An aspartate flanked by two tyrosines marks this site on the target, a Phage-Barnase-EndoU-ColicinE5/D-RelE like nuclease 3 domain-containing protein from Eubacteriales. The binder is an antibody Fv, numbered sequentially along each chain. All structures and binding outcomes here are computed, and none has been tested experimentally.

Target: MNNNIKPIINTPNIFSEYYEFISGYDYIYKSEGLVKHIEKRHPECIDYLSKLEEIISFPDYIGINPNEKEKSFELVKIFDANIQIGIKLDVSKDYLYVATLHTITNSKLQHRLKNGRLKKFDK

Starting binder: VH: QVQLVQSGAEVKKPGSSVKVSCKASGGSISNYFFGWVRQAPGQGLEWVGSVVPFFDMANYARKFQGRVTITADKSSNIAYMELTSLRFEDTAVYYCARKRIPIPGITVSREQRFMIVWGQGTTVTVSS VL: QSALTQPPSASGSPGQSVTISCTGTYNDPGLLYRLSWYQQHAGKVPKLMIFEVSKRASGVPDRFSGSKSGNTASLTVSGLQAEDEADYYCSSFNNNNNTLVFGGGTKLTVL

Predicted structure:
């Protein structure tokens, strides 16, 4: 096991009320490759990597991408930009991890709320 | 297969300290969660605190904060609970118990994520 | 103050069914999703009986069952036997604050 792997945060209890598959996974991780992926593919989001704890603790919206085949969920937090993260269950390694971090437009956010992909996170 | 063996009974005076050990037999304790749970005579189970050696993370019940320190030594597979400023009401059997935490690359069955292994208990008597 | 509340006692005759409740607070949503039950005979260490609300631990007879409805979990012991006389505790881990919670315990008497 790689001693460099650290969790971002404990999985909030309430997430299991939204999606039962989250139950039993006490921690959400950030893989070693995530930072490099964001630097390469989404450099405008690099400053939001330091806000992952805030996004997970106090998201504005939660949902599931209907096109994703793996067990996953997504969180959206409104800052100056709308930040979406995707969290996946790695079935083979048995853990939850942040797989993606990127911006979404206000138009895309409203579309996803209208079609039920995202819903307001109710703490 | 895996056992938790605790240190022996202690008789202590009020105001003193006690340090109870809990040794895990077998392999590495890196993905363990060690919980310390006490039971006063005729009373229920009460959580004192816990440690996760892999994260070097300890947490304590509010009632014990400031008086308890819980640590683990991964090289010897021993967890410790030290309780200071002992009072008469600290007289209890102190159990260590453990569950396993899934970490990347180590699969843990659902049952093992609960406290299925308990030490034999350590009786601490606070008496003048 | 425990966030999990149990009745202090329960009783039944051999062959009957007894249900022990464990009620959470609304301040900790999601707490009951990982609720477990422990059995403790006098002078013995606690033993895990039920995990994840309703799943029996290895070696536990199927006359022990668990369930949840709203903010209350239940342990049901059917076909009551003399060896079922023990204390029973519900427990859950609160991920939000890293605390382990035990109910106050229920003494089950077999009459």

Each variant is built on, and compared with, the best design so far, called the reference.

Q: Is light-chain N96Y predicted to bind worse than the reference?

A: Yes, worse. Asn96, in CDR-L3, rests against target Asn13 and hydrogen-bonds to its backbone. Tyrosine finds no lasting contact, which suggests that the small amide fits better.

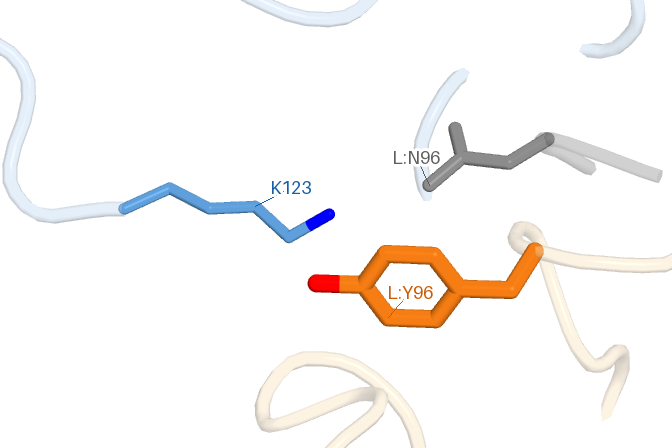
Light-chain N96Y and target Lys123, with the old side chain gray, the new one orange and target residues blue. These views use one predicted model apiece and draw its polar contacts as dashes; a bond that most other predictions lack is treated as absent in the text.

Q: How would you categorise heavy-chain P102Y and I103F with light-chain N95S?

A: Affinity-reducing, by prediction. In CDR-H3, Tyr102 and Phe103 engage target Tyr29, which their predecessors only graze. However, heavy-chain Gly105 loses its backbone bond to target Lys93, and Ser95 lacks asparagine's contacts with target Asp26. No single substitution can be blamed.

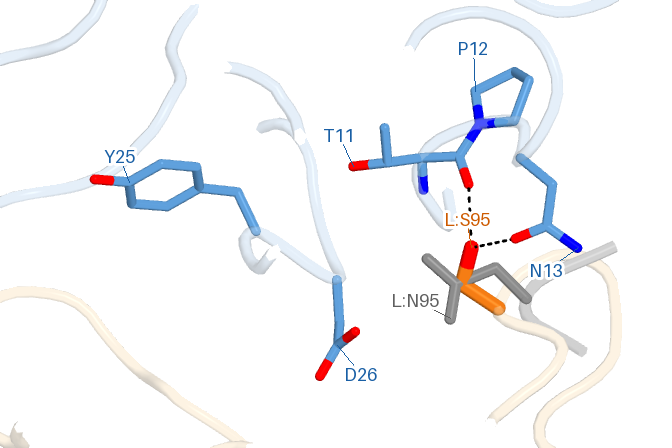
Light-chain N95S with target Thr11, Asn13 and Asp26.

Q: Does light-chain N95S alone gain or lose predicted affinity?

A: Neither; it stays about the same. Asn95, in CDR-L3, hydrogen-bonds to target Asn10, Thr11, Asn13 and Asp26, while serine bonds only to the Asn13 backbone. The contacts do not explain this tolerance.

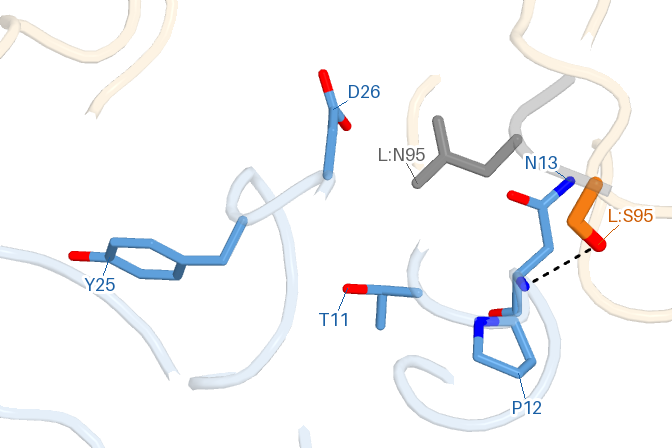
Light-chain N95S with target Thr11, Asn13 and Asp26.

Q: Should I prioritize heavy-chain F54Q and P104S with light-chain N96Y?

A: No; predicted binding falls sharply, and the complex cannot be modelled reliably. Phe54, in CDR-H2, only brushes the target, but Pro104, in CDR-H3, lies against target Ile5, Tyr29 and Tyr95. Losing that nonpolar ring may compound the cost of N96Y.

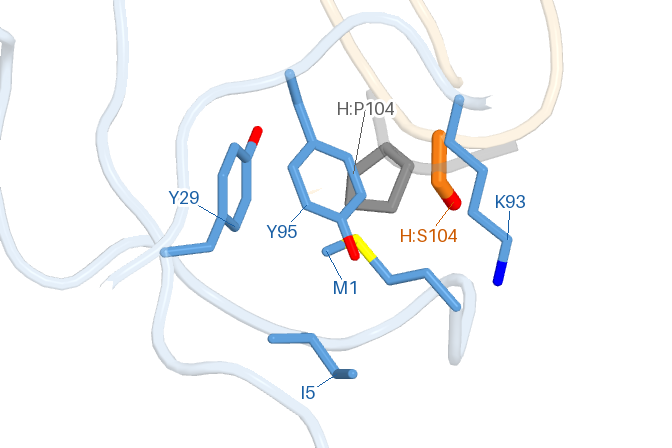
Heavy-chain P104S with target Ile5, Tyr29 and Tyr95.

Q: Would we expect light-chain G30R to weaken binding?

A: Yes, it is predicted to bind worse. The backbone of Gly30, in CDR-L1, hydrogen-bonds to target Glu17. Arginine loses that bond and merely skims target Asn13, perhaps because a long side chain displaces the loop.

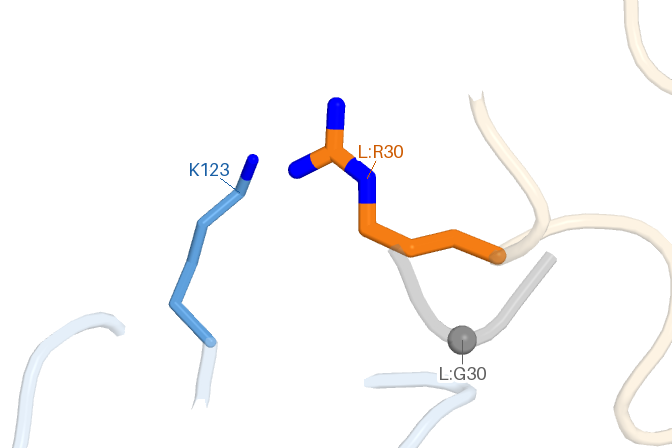
Light-chain G30R and target Lys123.

Q: Is heavy-chain T107N affinity-enhancing, affinity-reducing or affinity-neutral?

A: Affinity-neutral, in the model. This CDR-H3 position trades threonine's packing on target Asp94 for a hydrogen bond to the target Ser92 backbone. Either small polar residue seems adequate.

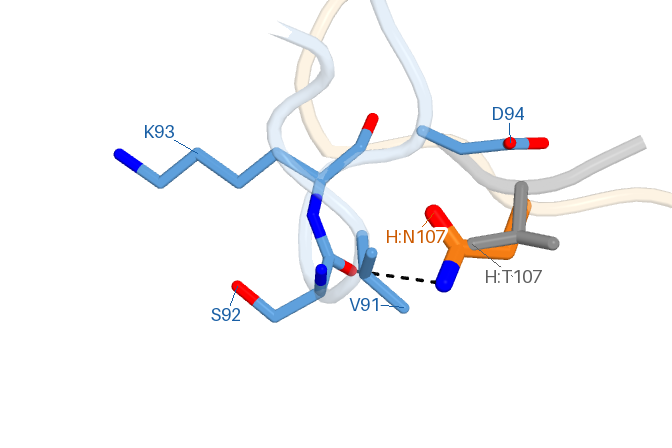
Heavy-chain T107N with target Ser92 and Asp94.

Q: Do heavy-chain P104Q and T107S with light-chain N94L gain or lose affinity?

A: They lose a great deal of predicted affinity, and no dependable pose emerges. The reference uses Pro104 and Thr107 for packing, and Asn94 for a hydrogen bond to target Asn13. Pro104 is a suspect again, but is never changed alone.

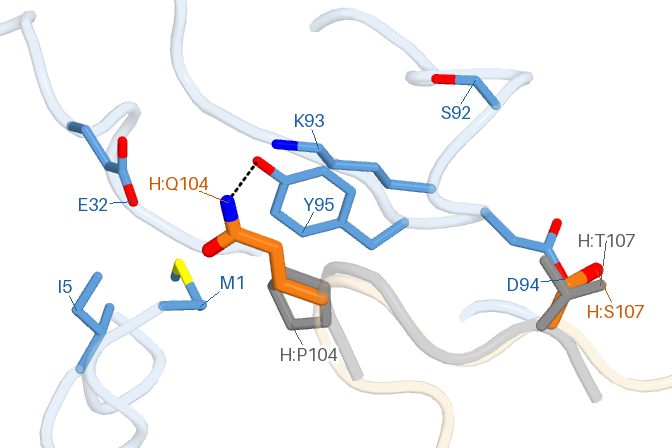
Heavy-chain P104Q and T107S with target Ile5, Asp94 and Tyr95.

Q: Does heavy-chain R113S deserve priority?

A: No; predicted binding drops steeply, leaving no trustworthy pose. Arg113, in CDR-H3, forms a salt bridge with target Asp94 and bonds to the target Gly24 backbone. Serine is short and uncharged, so reach and positive charge probably matter here.

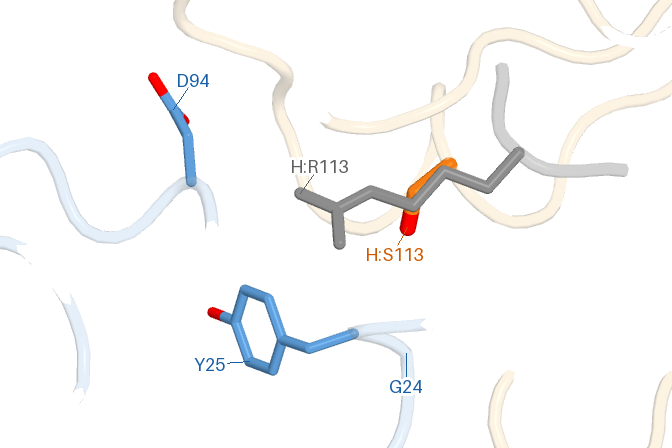
Heavy-chain R113S with target Gly24, Tyr25 and Asp94.

Q: Is heavy-chain G105Y expected to bind worse than the reference?

A: Yes, worse. Tyrosine packs against target Ile5 and Lys93 but gives up glycine's backbone-to-backbone bond with Lys93. Glycine may allow a close approach by CDR-H3 that the added packing cannot replace.

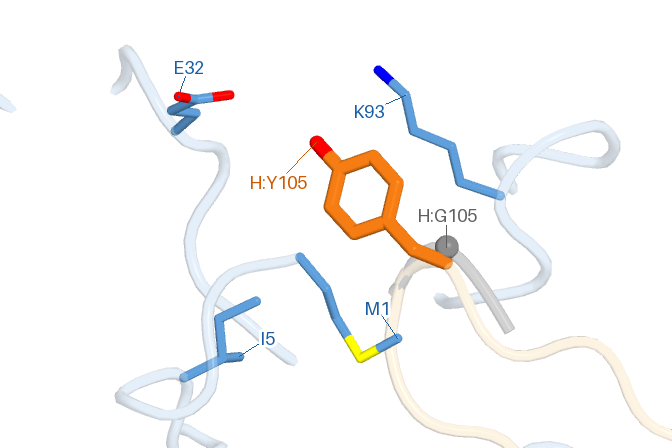
Heavy-chain G105Y with target Ile5 and Lys93.

Q: Which category fits light-chain P29R?

A: Affinity-enhancing, by prediction, so it becomes the reference. Pro29, in CDR-L1, simply packs on target Ile14. Arginine keeps that contact, forms salt bridges with target Glu17 and Asp122, and bonds to the Asp122 backbone. Its long, positive side chain appears to suit this acidic patch.

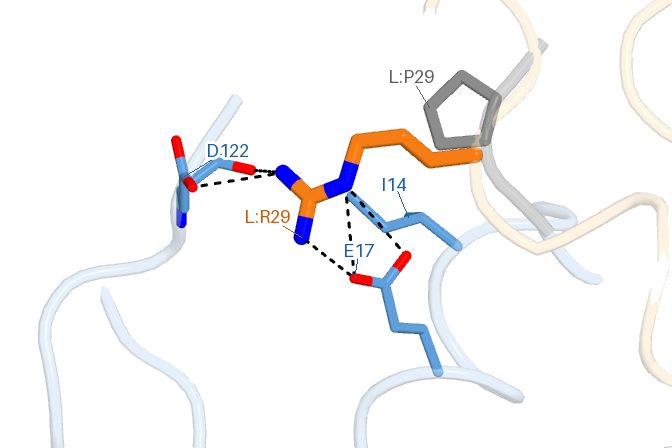
Light-chain P29R with target Ile14, Glu17 and Asp122.

Q: Does light-chain N95L gain or lose affinity?

A: It loses predicted affinity. Leucine packs on target Asn10 and Asp26 but cannot make asparagine's side-chain bonds to target Thr11 and Asp26. Serine also lacked those without penalty, so the trouble may be a greasy, branched group in polar surroundings.

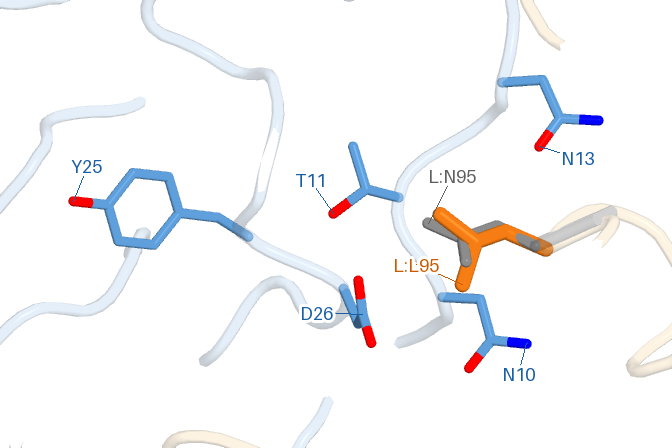
Light-chain N95L with target Asn10, Thr11 and Asp26.

Q: Should I put light-chain R29K, N95S and N96R forward together?

A: No; predicted binding falls a long way. Lys29 keeps the salt bridge to target Asp122 but not Glu17, Ser95 hardly reaches the target, and Arg96 has no stable contact. CDR-L3 seems to lose its hold around target Asn13, though the substitutions' effects cannot be separated.

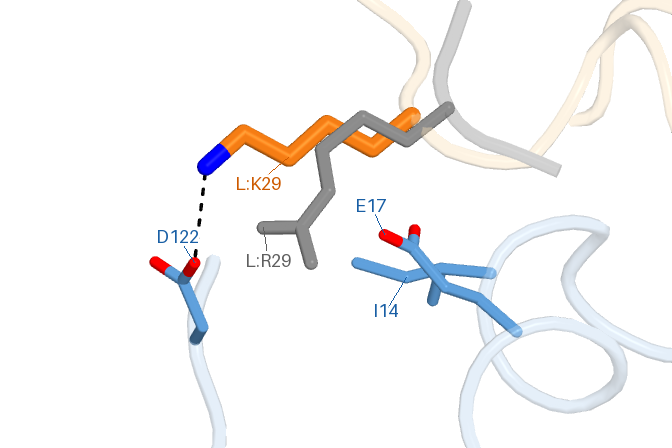
Light-chain R29K with target Ile14, Glu17 and Asp122.

Q: Are heavy-chain F54I and R113K with light-chain N95S predicted to bind worse?

A: No, better, and all three are carried forward. Ile54 drops phenylalanine's contact with target Met1. Lys113 loses the bond to target Gly24 but preserves the Asp94 salt bridge, supporting a role for charge. Ser95 bonds to target Asn10, Thr11 and Asn13. Elsewhere, heavy-chain Lys99 pairs with target Asp26, and Pro102 settles against Asp26 and Tyr27. The gain belongs to the combination.

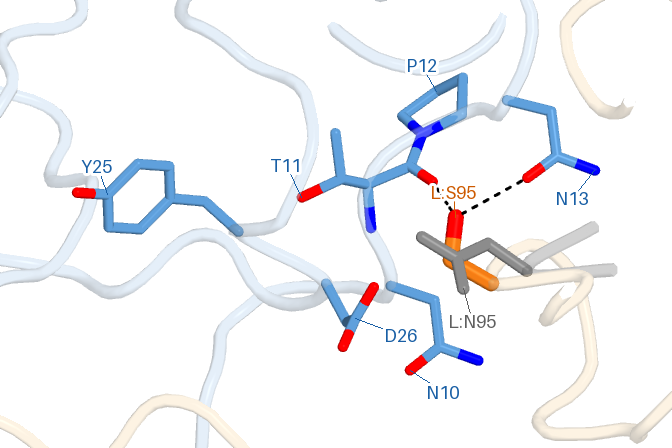
Light-chain N95S with target Asn10, Thr11, Asn13 and Asp26.

Q: How would you classify light-chain Y33T?

A: Affinity-enhancing, in the model, making it the new reference. Like tyrosine, Thr33 in CDR-L1 packs on the target's helical Ser16 and Glu17, but it also hydrogen-bonds to Ser16. Light-chain Gly30 regains its bond to Glu17, so the smaller residue may seat the loop better.

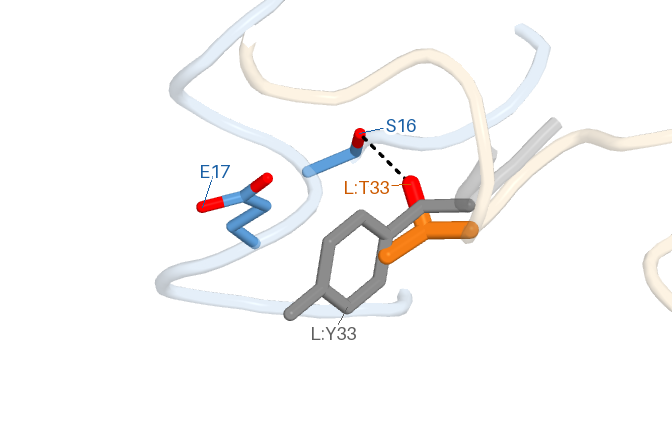
Light-chain Y33T with target Ser16 and Glu17.

Q: Does light-chain F93I gain or lose affinity?

A: It is predicted to lose affinity. Phe93, in CDR-L3, packs on target Asp26. Isoleucine swaps that for a backbone bond to target Asn13, while heavy-chain Pro102 leaves target Asp26 and Tyr27. The ring may help both chains close around this spot.

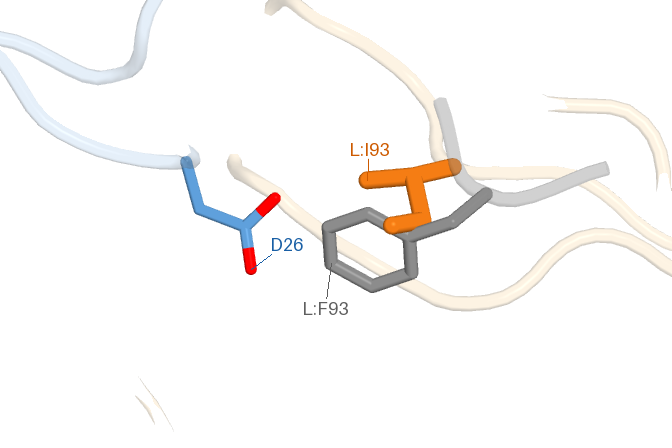
Light-chain F93I with target Asp26.

Q: Should I prioritize light-chain R29P?

A: There is no particular reason; predicted binding is about unchanged, so Arg29 stays. Proline keeps the contacts with target Asn13 and Ile14 but loses those with Glu17, Asp122 and Lys123. The contacts do not explain why this costs so little; arginine's earlier advantage may depend on the surrounding design.

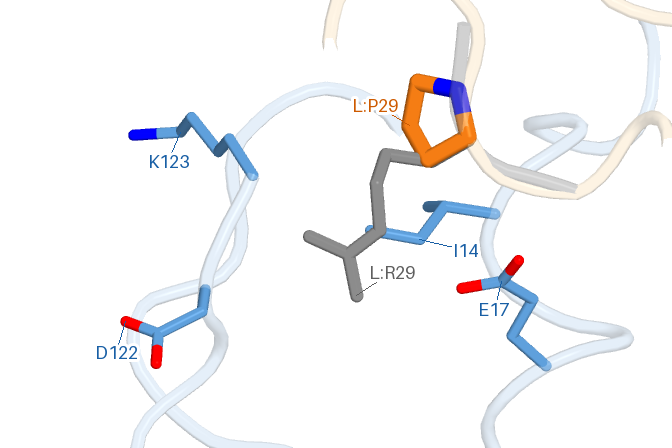
Light-chain R29P with target Ile14, Glu17, Asp122 and Lys123.

The best design carries heavy-chain F54I and R113K with light-chain P29R, Y33T and N95S. It is predicted to bind far better than the starting binder, with a confidently modelled interface.

Final binder: VH: QVQLVQSGAEVKKPGSSVKVSCKASGGSISNYFFGWVRQAPGQGLEWVGSVVPIFDMANYARKFQGRVTITADKSSNIAYMELTSLRFEDTAVYYCARKRIPIPGITVSREQKFMIVWGQGTTVTVSS VL: QSALTQPPSASGSPGQSVTISCTGTYNDRGLLTRLSWYQQHAGKVPKLMIFEVSKRASGVPDRFSGSKSGNTASLTVSGLQAEDEADYYCSSFNSNNNTLVFGGGTKLTVL

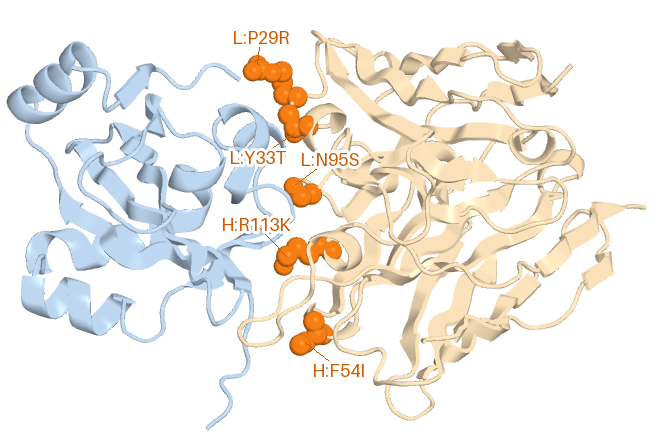
The final complex, with the target pale blue, the binder pale orange and side chains that differ from the start as orange spheres.

On the heavy chain, the predictions favor a long, positive side chain at 113, facing target Asp94, and glycine at 105, against the target Lys93 backbone. Keeping Pro104 on target Tyr29 and Tyr95 looks prudent, though that evidence comes only from combined substitutions. Position 107 accepts threonine or asparagine.

On the light chain, they favor small polar residues along the target's Asn10 to Glu17 stretch: serine or asparagine at 95, asparagine at 96 and threonine at 33, with glycine at 30. Arginine at 29 suits the acidic patch but appears dispensable in the final design. Target Asp26 is held by light-chain Phe93 and by salt bridges from light-chain Arg34 and heavy-chain Lys99.

The predictions argue against removing the charge at heavy-chain 113, replacing either glycine with a large residue, swapping the light-chain Phe93 ring for isoleucine, or putting bulky, less polar side chains at light-chain 95 and 96.